# Side-chain recognition in a minibinder for methyltransferase H

The target is ribosomal RNA large subunit methyltransferase H from Thermotogota.

Target sequence: MNLEIYLTGKVKTKFILEGVEQYLKWIRPYHKIKITSFPLAGSTSANRDQIKKKEGERYLKALQNEKNVVVLHERGEELSSMEFATFIKKWQNSGTRKLIFIIGGPLGFSDNVLSQNWKKLSLSRMTFTHEMALLVLLEQLYRAETINRGMIYHY

Starting binder sequence: SSSEGLLTEEEEQELFLAAMRLFLEKFRAEKSEEKQQAMLEAFQEFMKEFFEIAKAGEENQAKQLRELFAKFAAAM

Nothing here rests on a binding measurement: every structure and every effect is a prediction.

## 1. Gln13Asp + Phe43Trp + Met47Tyr

With Gln13Asp + Phe43Trp + Met47Tyr, the binder ranks below the starting design, which remains the incumbent. Originally, Gln13 in the binder's first helix rests against target Trp26. In its second helix, Phe43 meets target Met132, and Met47 meets target Phe15 and Leu135. The mutant has no reliably predicted binding mode. Larger rings may crowd the nonpolar patch, or the short, charged aspartate may suit Trp26 poorly.

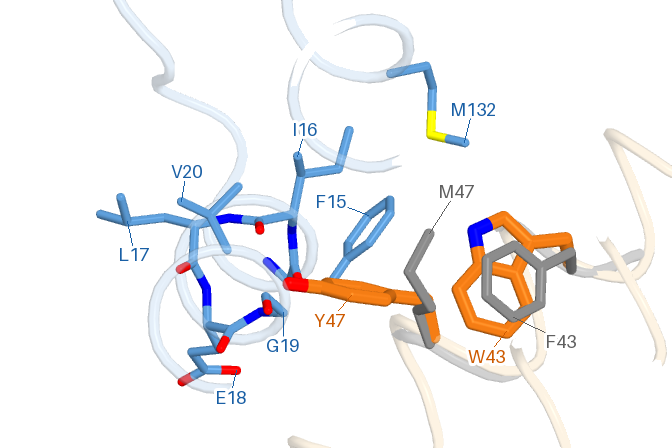
Met47Tyr and Phe43Trp are superposed on the incumbent's pose near target Phe15, Gly19 and Met132, with old side chains gray, new ones orange and target residues blue. Only one of the repeated predictions is pictured each time, with dashes for its possible hydrogen bonds; the description keeps to bonds found in a majority of the models.

## 2. Glu9Asp + Glu33Ser + Phe51Tyr

The mutant Glu9Asp + Glu33Ser + Phe51Tyr ranks worse than the incumbent. Binder Glu9 forms a salt bridge with target Lys25, Glu33 only grazes target Met126, and Phe51 lies across target Phe15, Glu18 and Gly19. The mutant's placement is uncertain. Aspartate shortens the reach toward the lysine, and tyrosine adds a hydroxyl that needs room and a partner; either could contribute.

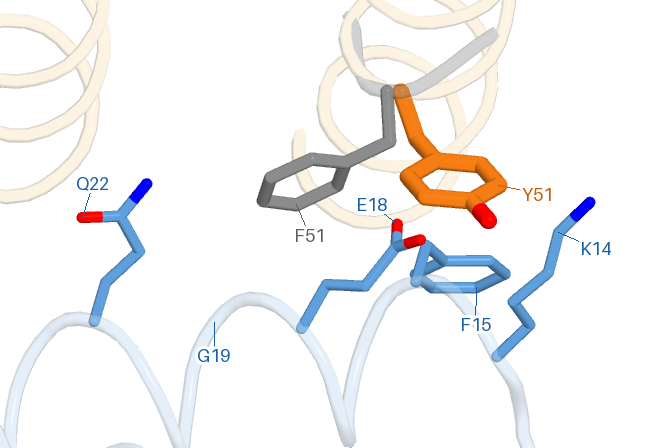
Phe51Tyr is overlaid on the incumbent's pose beside target Phe15, Glu18 and Gly19.

## 3. Arg28Trp

With Arg28Trp, the modelled interface improves, and this mutant becomes the incumbent. The arginine, in the first helix, hydrogen-bonds to target Gln140. Tryptophan instead packs against that glutamine and hydrogen-bonds to the backbone of target Leu123. The indole probably suits this site because it combines a broad, rigid surface with a hydrogen-bond donor.

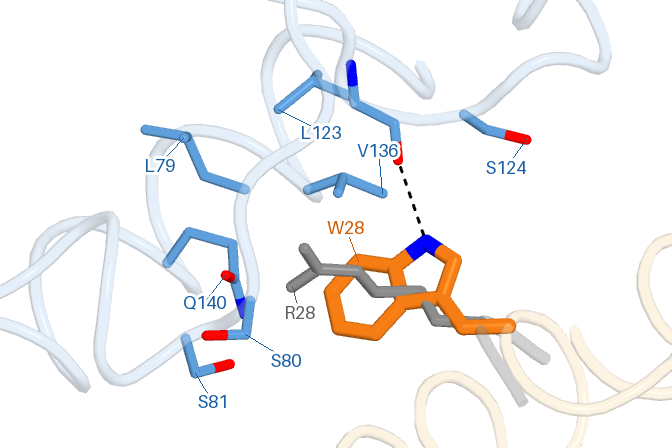
Arg28Trp is shown among target Leu123, Ser124, Val136 and Gln140.

## 4. Phe16Gln

Phe16Gln ranks far below the incumbent. The phenylalanine, in the first helix, packs against target Tyr23, whereas the glutamine mutant finds no dependable pose. A flexible, polar amide is presumably a poor replacement for a ring on this aromatic surface.

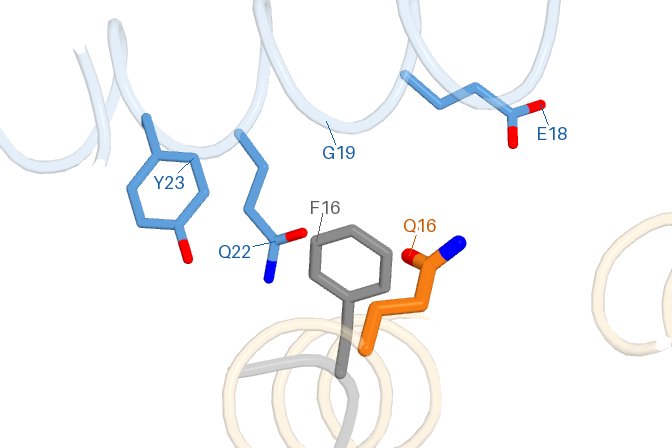
Phe16Gln is shown near target Gly19, Gln22 and Tyr23.

## 5. Glu14Asp + Leu24Ile + Phe51Leu

The modelled interface deteriorates sharply with Glu14Asp + Leu24Ile + Phe51Leu. Binder Glu14 has no consistent target partner at this stage, but Leu24 sits against target Val136 and Glu139, and Phe51 covers target Phe15, Glu18 and Gly19. No convincing complex emerges. Isoleucine branches closer to the backbone than leucine, and leucine lacks phenylalanine's flat face, so altered shape at either site may be responsible.

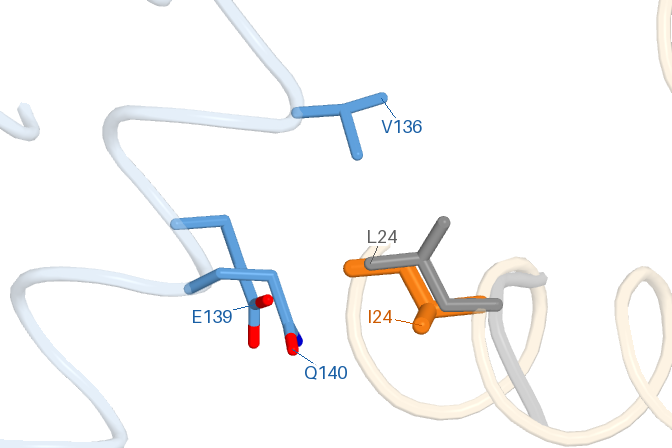
Leu24Ile is superposed on the incumbent's pose beside target Val136, Glu139 and Gln140.

## 6. Gln13Lys + Phe27Tyr + Gln37Lys

Gln13Lys + Phe27Tyr + Gln37Lys ranks far higher and supplies the new incumbent. Binder Gln13 both packs against and hydrogen-bonds to target Trp26. Lysine keeps the packing but bonds to target Tyr142, plausibly because its longer chain can lie along the ring and reach beyond it. Tyr27 retains target Phe128 but gives up Met126, and Lys37 loses the glutamine's contact with that same methionine.

Elsewhere, binder Glu33 settles against target Met126 and Phe51 gains target Gln22, while Met20 leaves target Val136. The benefit cannot be assigned to any one substitution, and all three are carried forward.

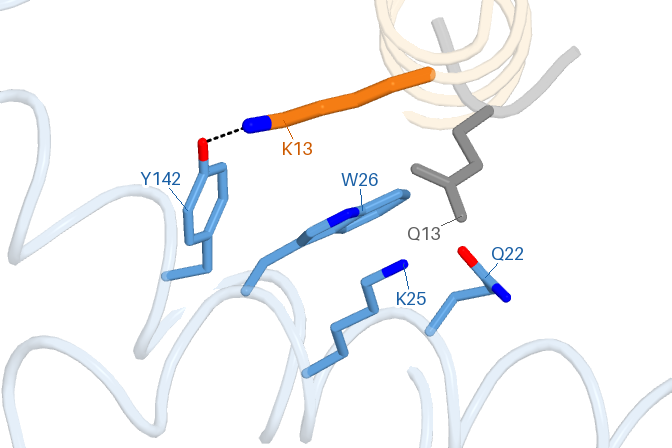
Gln13Lys is shown with target Gln22, Lys25, Trp26 and Tyr142.

## 7. Phe16Ser + Leu17Phe + Trp28Phe

The combination Phe16Ser + Leu17Phe + Trp28Phe is expected to hurt badly. In the incumbent, Phe16 and Leu17 share target Tyr23 and Trp26, with Leu17 also reaching Tyr142. The mutant cannot be placed with confidence. Serine removes the ring at position 16, as glutamine did, while Phe17 adds bulk and Phe28 cannot donate the hydrogen bond to target Leu123. Any of these could matter.

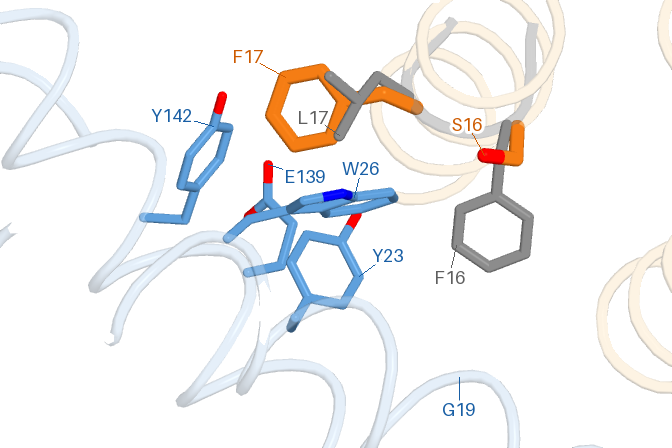
Leu17Phe and Phe16Ser are overlaid on the incumbent's pose near target Tyr23, Trp26 and Tyr142.

## 8. Leu40Tyr

Leu40Tyr scores far below the incumbent. The leucine, in the second helix, contacts target Met132; with tyrosine, the binding mode becomes uncertain. The site seems to suit a medium-sized aliphatic group better than a long, rigid ring with a polar tip.

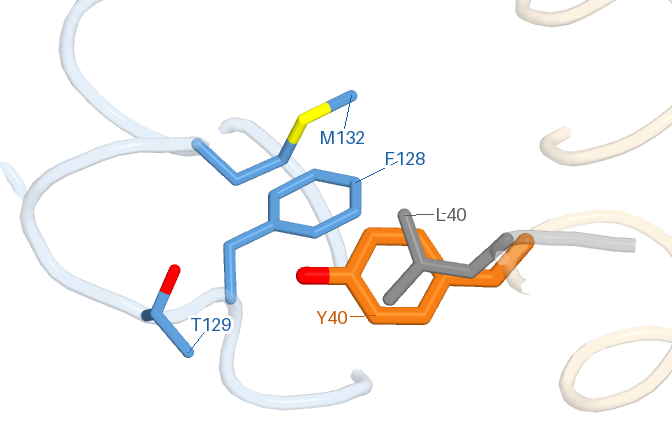
Leu40Tyr is shown beside target Phe128, Thr129 and Met132.

## 9. Glu9Ser + Leu40Gly + Phe51Leu

Glu9Ser + Leu40Gly + Phe51Leu ranks lower than the incumbent. The binder shifts, and Ser9 trades the salt bridge with target Lys25 for packing against Lys14 and a hydrogen bond to Glu18. Gly40 no longer meets target Met132 and only brushes Met126, while Leu51 keeps just target Phe15.

Unchanged residues are affected too. Binder Lys13 moves from target Trp26 and Tyr142 to Glu18, Gly19 and Gln22, and binder Phe16 leaves target Tyr23. The smaller side chains may no longer hold the helices in register.

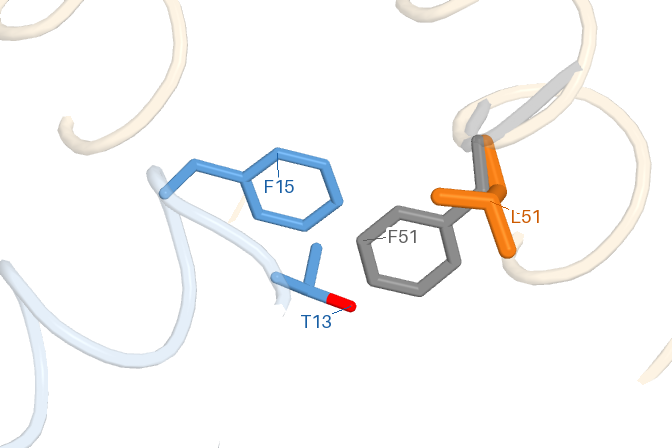
Phe51Leu is shown near target Thr13 and Phe15, with the incumbent superposed on the mutant's pose.

## 10. Lys13Gln + Gln44Glu + Met47Leu

With Lys13Gln + Gln44Glu + Met47Leu, the design ranks much worse. Gln13 still rests on target Trp26 but lacks the bond to Tyr142. Glu44 touches target Phe15 just as the glutamine does. Leu47 keeps Phe15 but loses target Leu135, perhaps for want of methionine's reach, and binder Phe51 loses target Gln22. The lost contacts suggest positions 13 and 47 as the likelier causes.

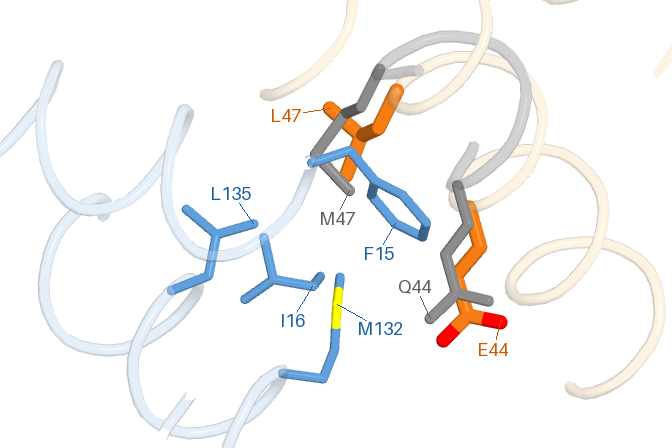
Met47Leu and Gln44Glu are shown with target Phe15, Met132 and Leu135.

## 11. Trp28Phe + Met47Ser + Phe51Arg

Trp28Phe + Met47Ser + Phe51Arg falls far below the incumbent in rank. The prediction settles on no trustworthy arrangement. Phe28 lacks the donor for the backbone of target Leu123, serine is probably too small to span target Phe15 and Leu135, and arginine replaces the ring over target Gly19 with a flexible, charged chain. Their separate costs are unknown.

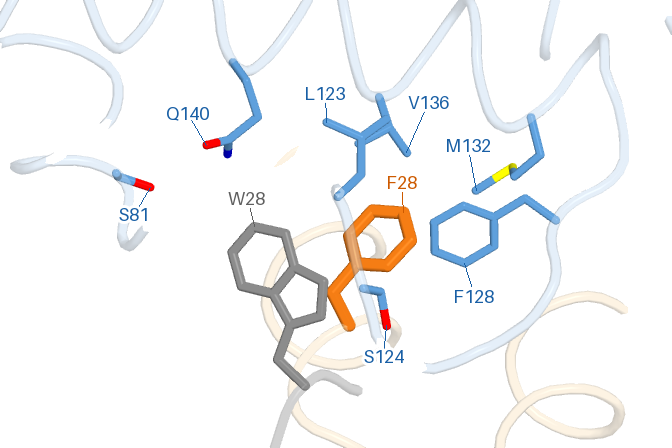
Trp28Phe is shown among target Leu123, Ser124, Val136 and Gln140.

## 12. Gln36Ala + Gln44Glu + Glu58Asp

Gln36Ala + Gln44Glu + Glu58Asp is expected to help, and the mutant takes over as incumbent. In the second helix, Ala36 preserves the contact with target Met126 and Glu44 the one with target Phe15. Loop position 58 has no lasting target contact in either form. Binder Tyr27 now reaches Met126, possibly because alanine leaves more room, but the contacts explain little else. Gln44Glu also appears in mutant 10, so it is evidently tolerated here without being demonstrably beneficial.

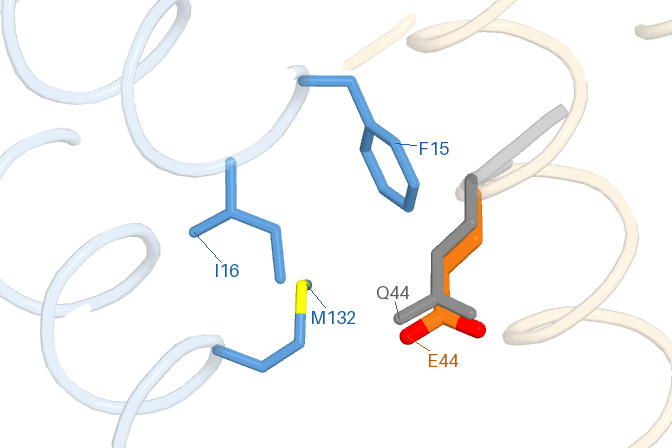
Gln44Glu is shown near target Phe15, Ile16 and Met132.

## 13. Phe23Glu

Under Phe23Glu, the modelled interface deteriorates severely. This first-helix phenylalanine packs against target Phe128, and the glutamate mutant has no well-defined pose. The likely cost is twofold: aromatic packing disappears, and a carboxylate must shed water to occupy a nonpolar site.

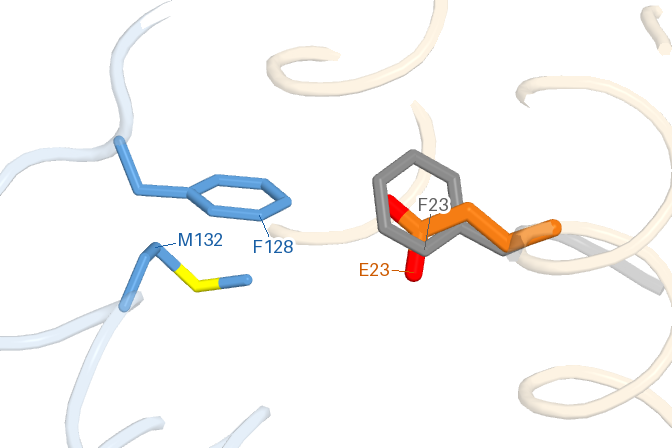
Phe23Glu is superposed on the incumbent's pose beside target Phe128 and Met132.

## 14. Lys13Ser + Leu24Ser + Phe51Tyr

The mutant Lys13Ser + Leu24Ser + Phe51Tyr ranks far worse. It docks differently, with position 13 moving from target Trp26 and Tyr142 to Phe15. Ser24 hydrogen-bonds to target Tyr23 in place of leucine's packing on Val136 and Glu139. Tyr51 keeps target Phe15, leaves Glu18, Gly19 and Gln22, touches Thr13 and bonds to Glu131. The new hydrogen bonds apparently do not repay the loss of the original fit.

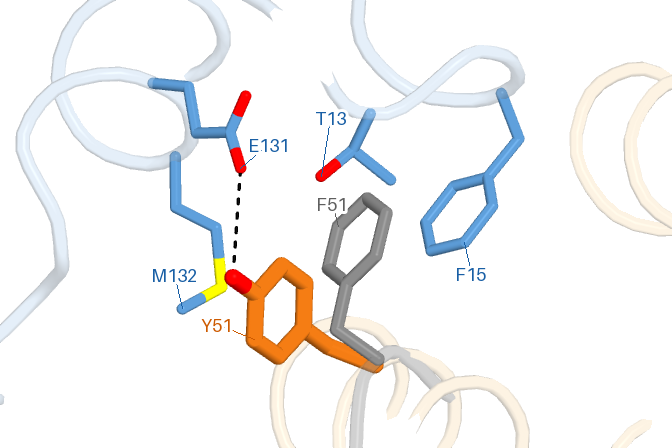
Phe51Tyr is shown with target Thr13, Phe15 and Glu131, the incumbent being overlaid on the mutant's pose.

## 15. Glu14Gln + Ser32Gly + Phe51Tyr

Glu14Gln + Ser32Gly + Phe51Tyr scores far below the incumbent. Binder Glu14 by now rests against target His154, while Ser32, in the loop, makes only glancing contact with target Met126. The mutant's orientation is unresolved. Tyr51 recurs from mutants 2 and 14, suggesting that its hydroxyl fits poorly around target Glu18 and Gly19, although it is never tested alone.

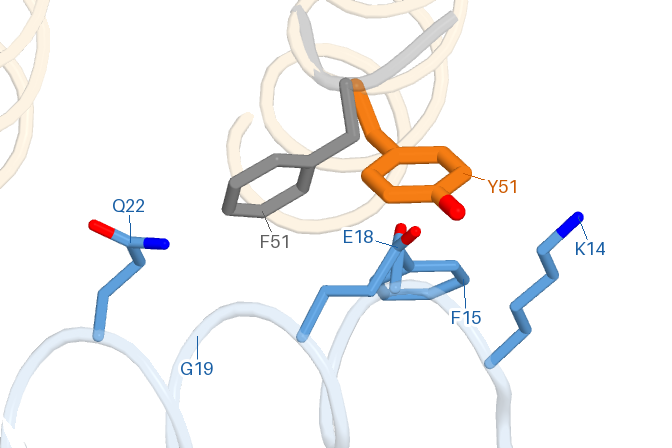
Phe51Tyr is superposed on the incumbent's pose near target Phe15, Glu18, Gly19 and Gln22.

## 16. Lys13Gln + Met20Leu + Tyr27Val

Lys13Gln + Met20Leu + Tyr27Val ranks much lower than the incumbent. Binder Met20 extends among target Tyr23, Leu135 and Glu139, and Tyr27 covers target Met126 and Phe128. The mutant yields no credible pose. Leucine and valine remain hydrophobic but may lack the necessary reach, and the substitution at position 13 again removes the lysine that bonds to target Tyr142.

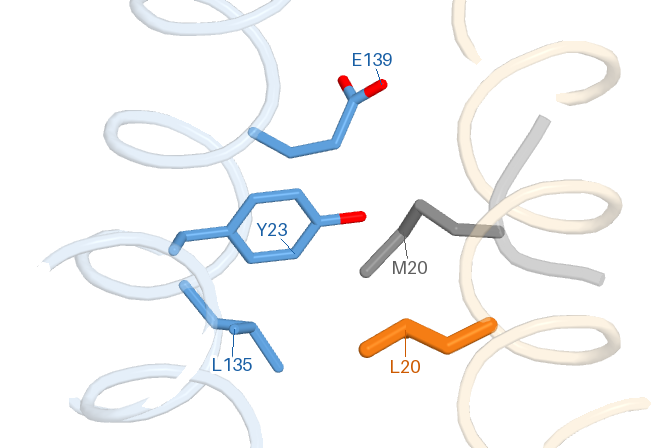
Met20Leu is shown among target Tyr23, Leu135 and Glu139.

## The final design and what the target favors

The best design is mutant 12, which ranks far above the start and has a confidently predicted interface. It carries Gln13Lys + Phe27Tyr + Arg28Trp + Gln36Ala + Gln37Lys + Gln44Glu + Glu58Asp.

Final binder sequence: SSSEGLLTEEEEKELFLAAMRLFLEKYWAEKSEEKAKAMLEAFEEFMKEFFEIAKAGDENQAKQLRELFAKFAAAM

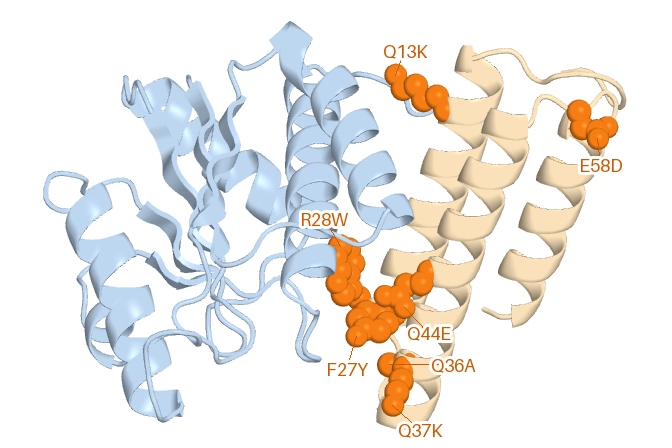
The whole final complex is shown with the target pale blue, the binder pale orange and side chains that differ from the start as orange spheres.

The predictions favor a largely nonpolar face with a few well-placed polar groups. Single substitutions give the clearest guidance: phenylalanine at binder position 16 against target Tyr23 and Trp26, phenylalanine at 23 against Phe128, leucine at 40 against Met132, and tryptophan at 28, which packs on Gln140 and bonds to the Leu123 backbone.

Combined substitutions give more tentative support to binder Lys13 between target Trp26 and Tyr142, Leu24 against Val136, and a ring at 27 over Met126 and Phe128. They also favor the long, flexible Met20 and Met47 around target Leu135, and Phe51 across target Phe15 and Gly19; every mutant that replaces Phe51 ranks lower. Binder positions 36, 37, 44 and 58 appear more permissive.

The predictions argue against polar replacements for the rings at 16 and 23, a bulky ring at 40, and shrinking the side chains that span several target residues. Even chemically conservative exchanges deserve caution, since shape and reach appear to matter here alongside hydrophobicity.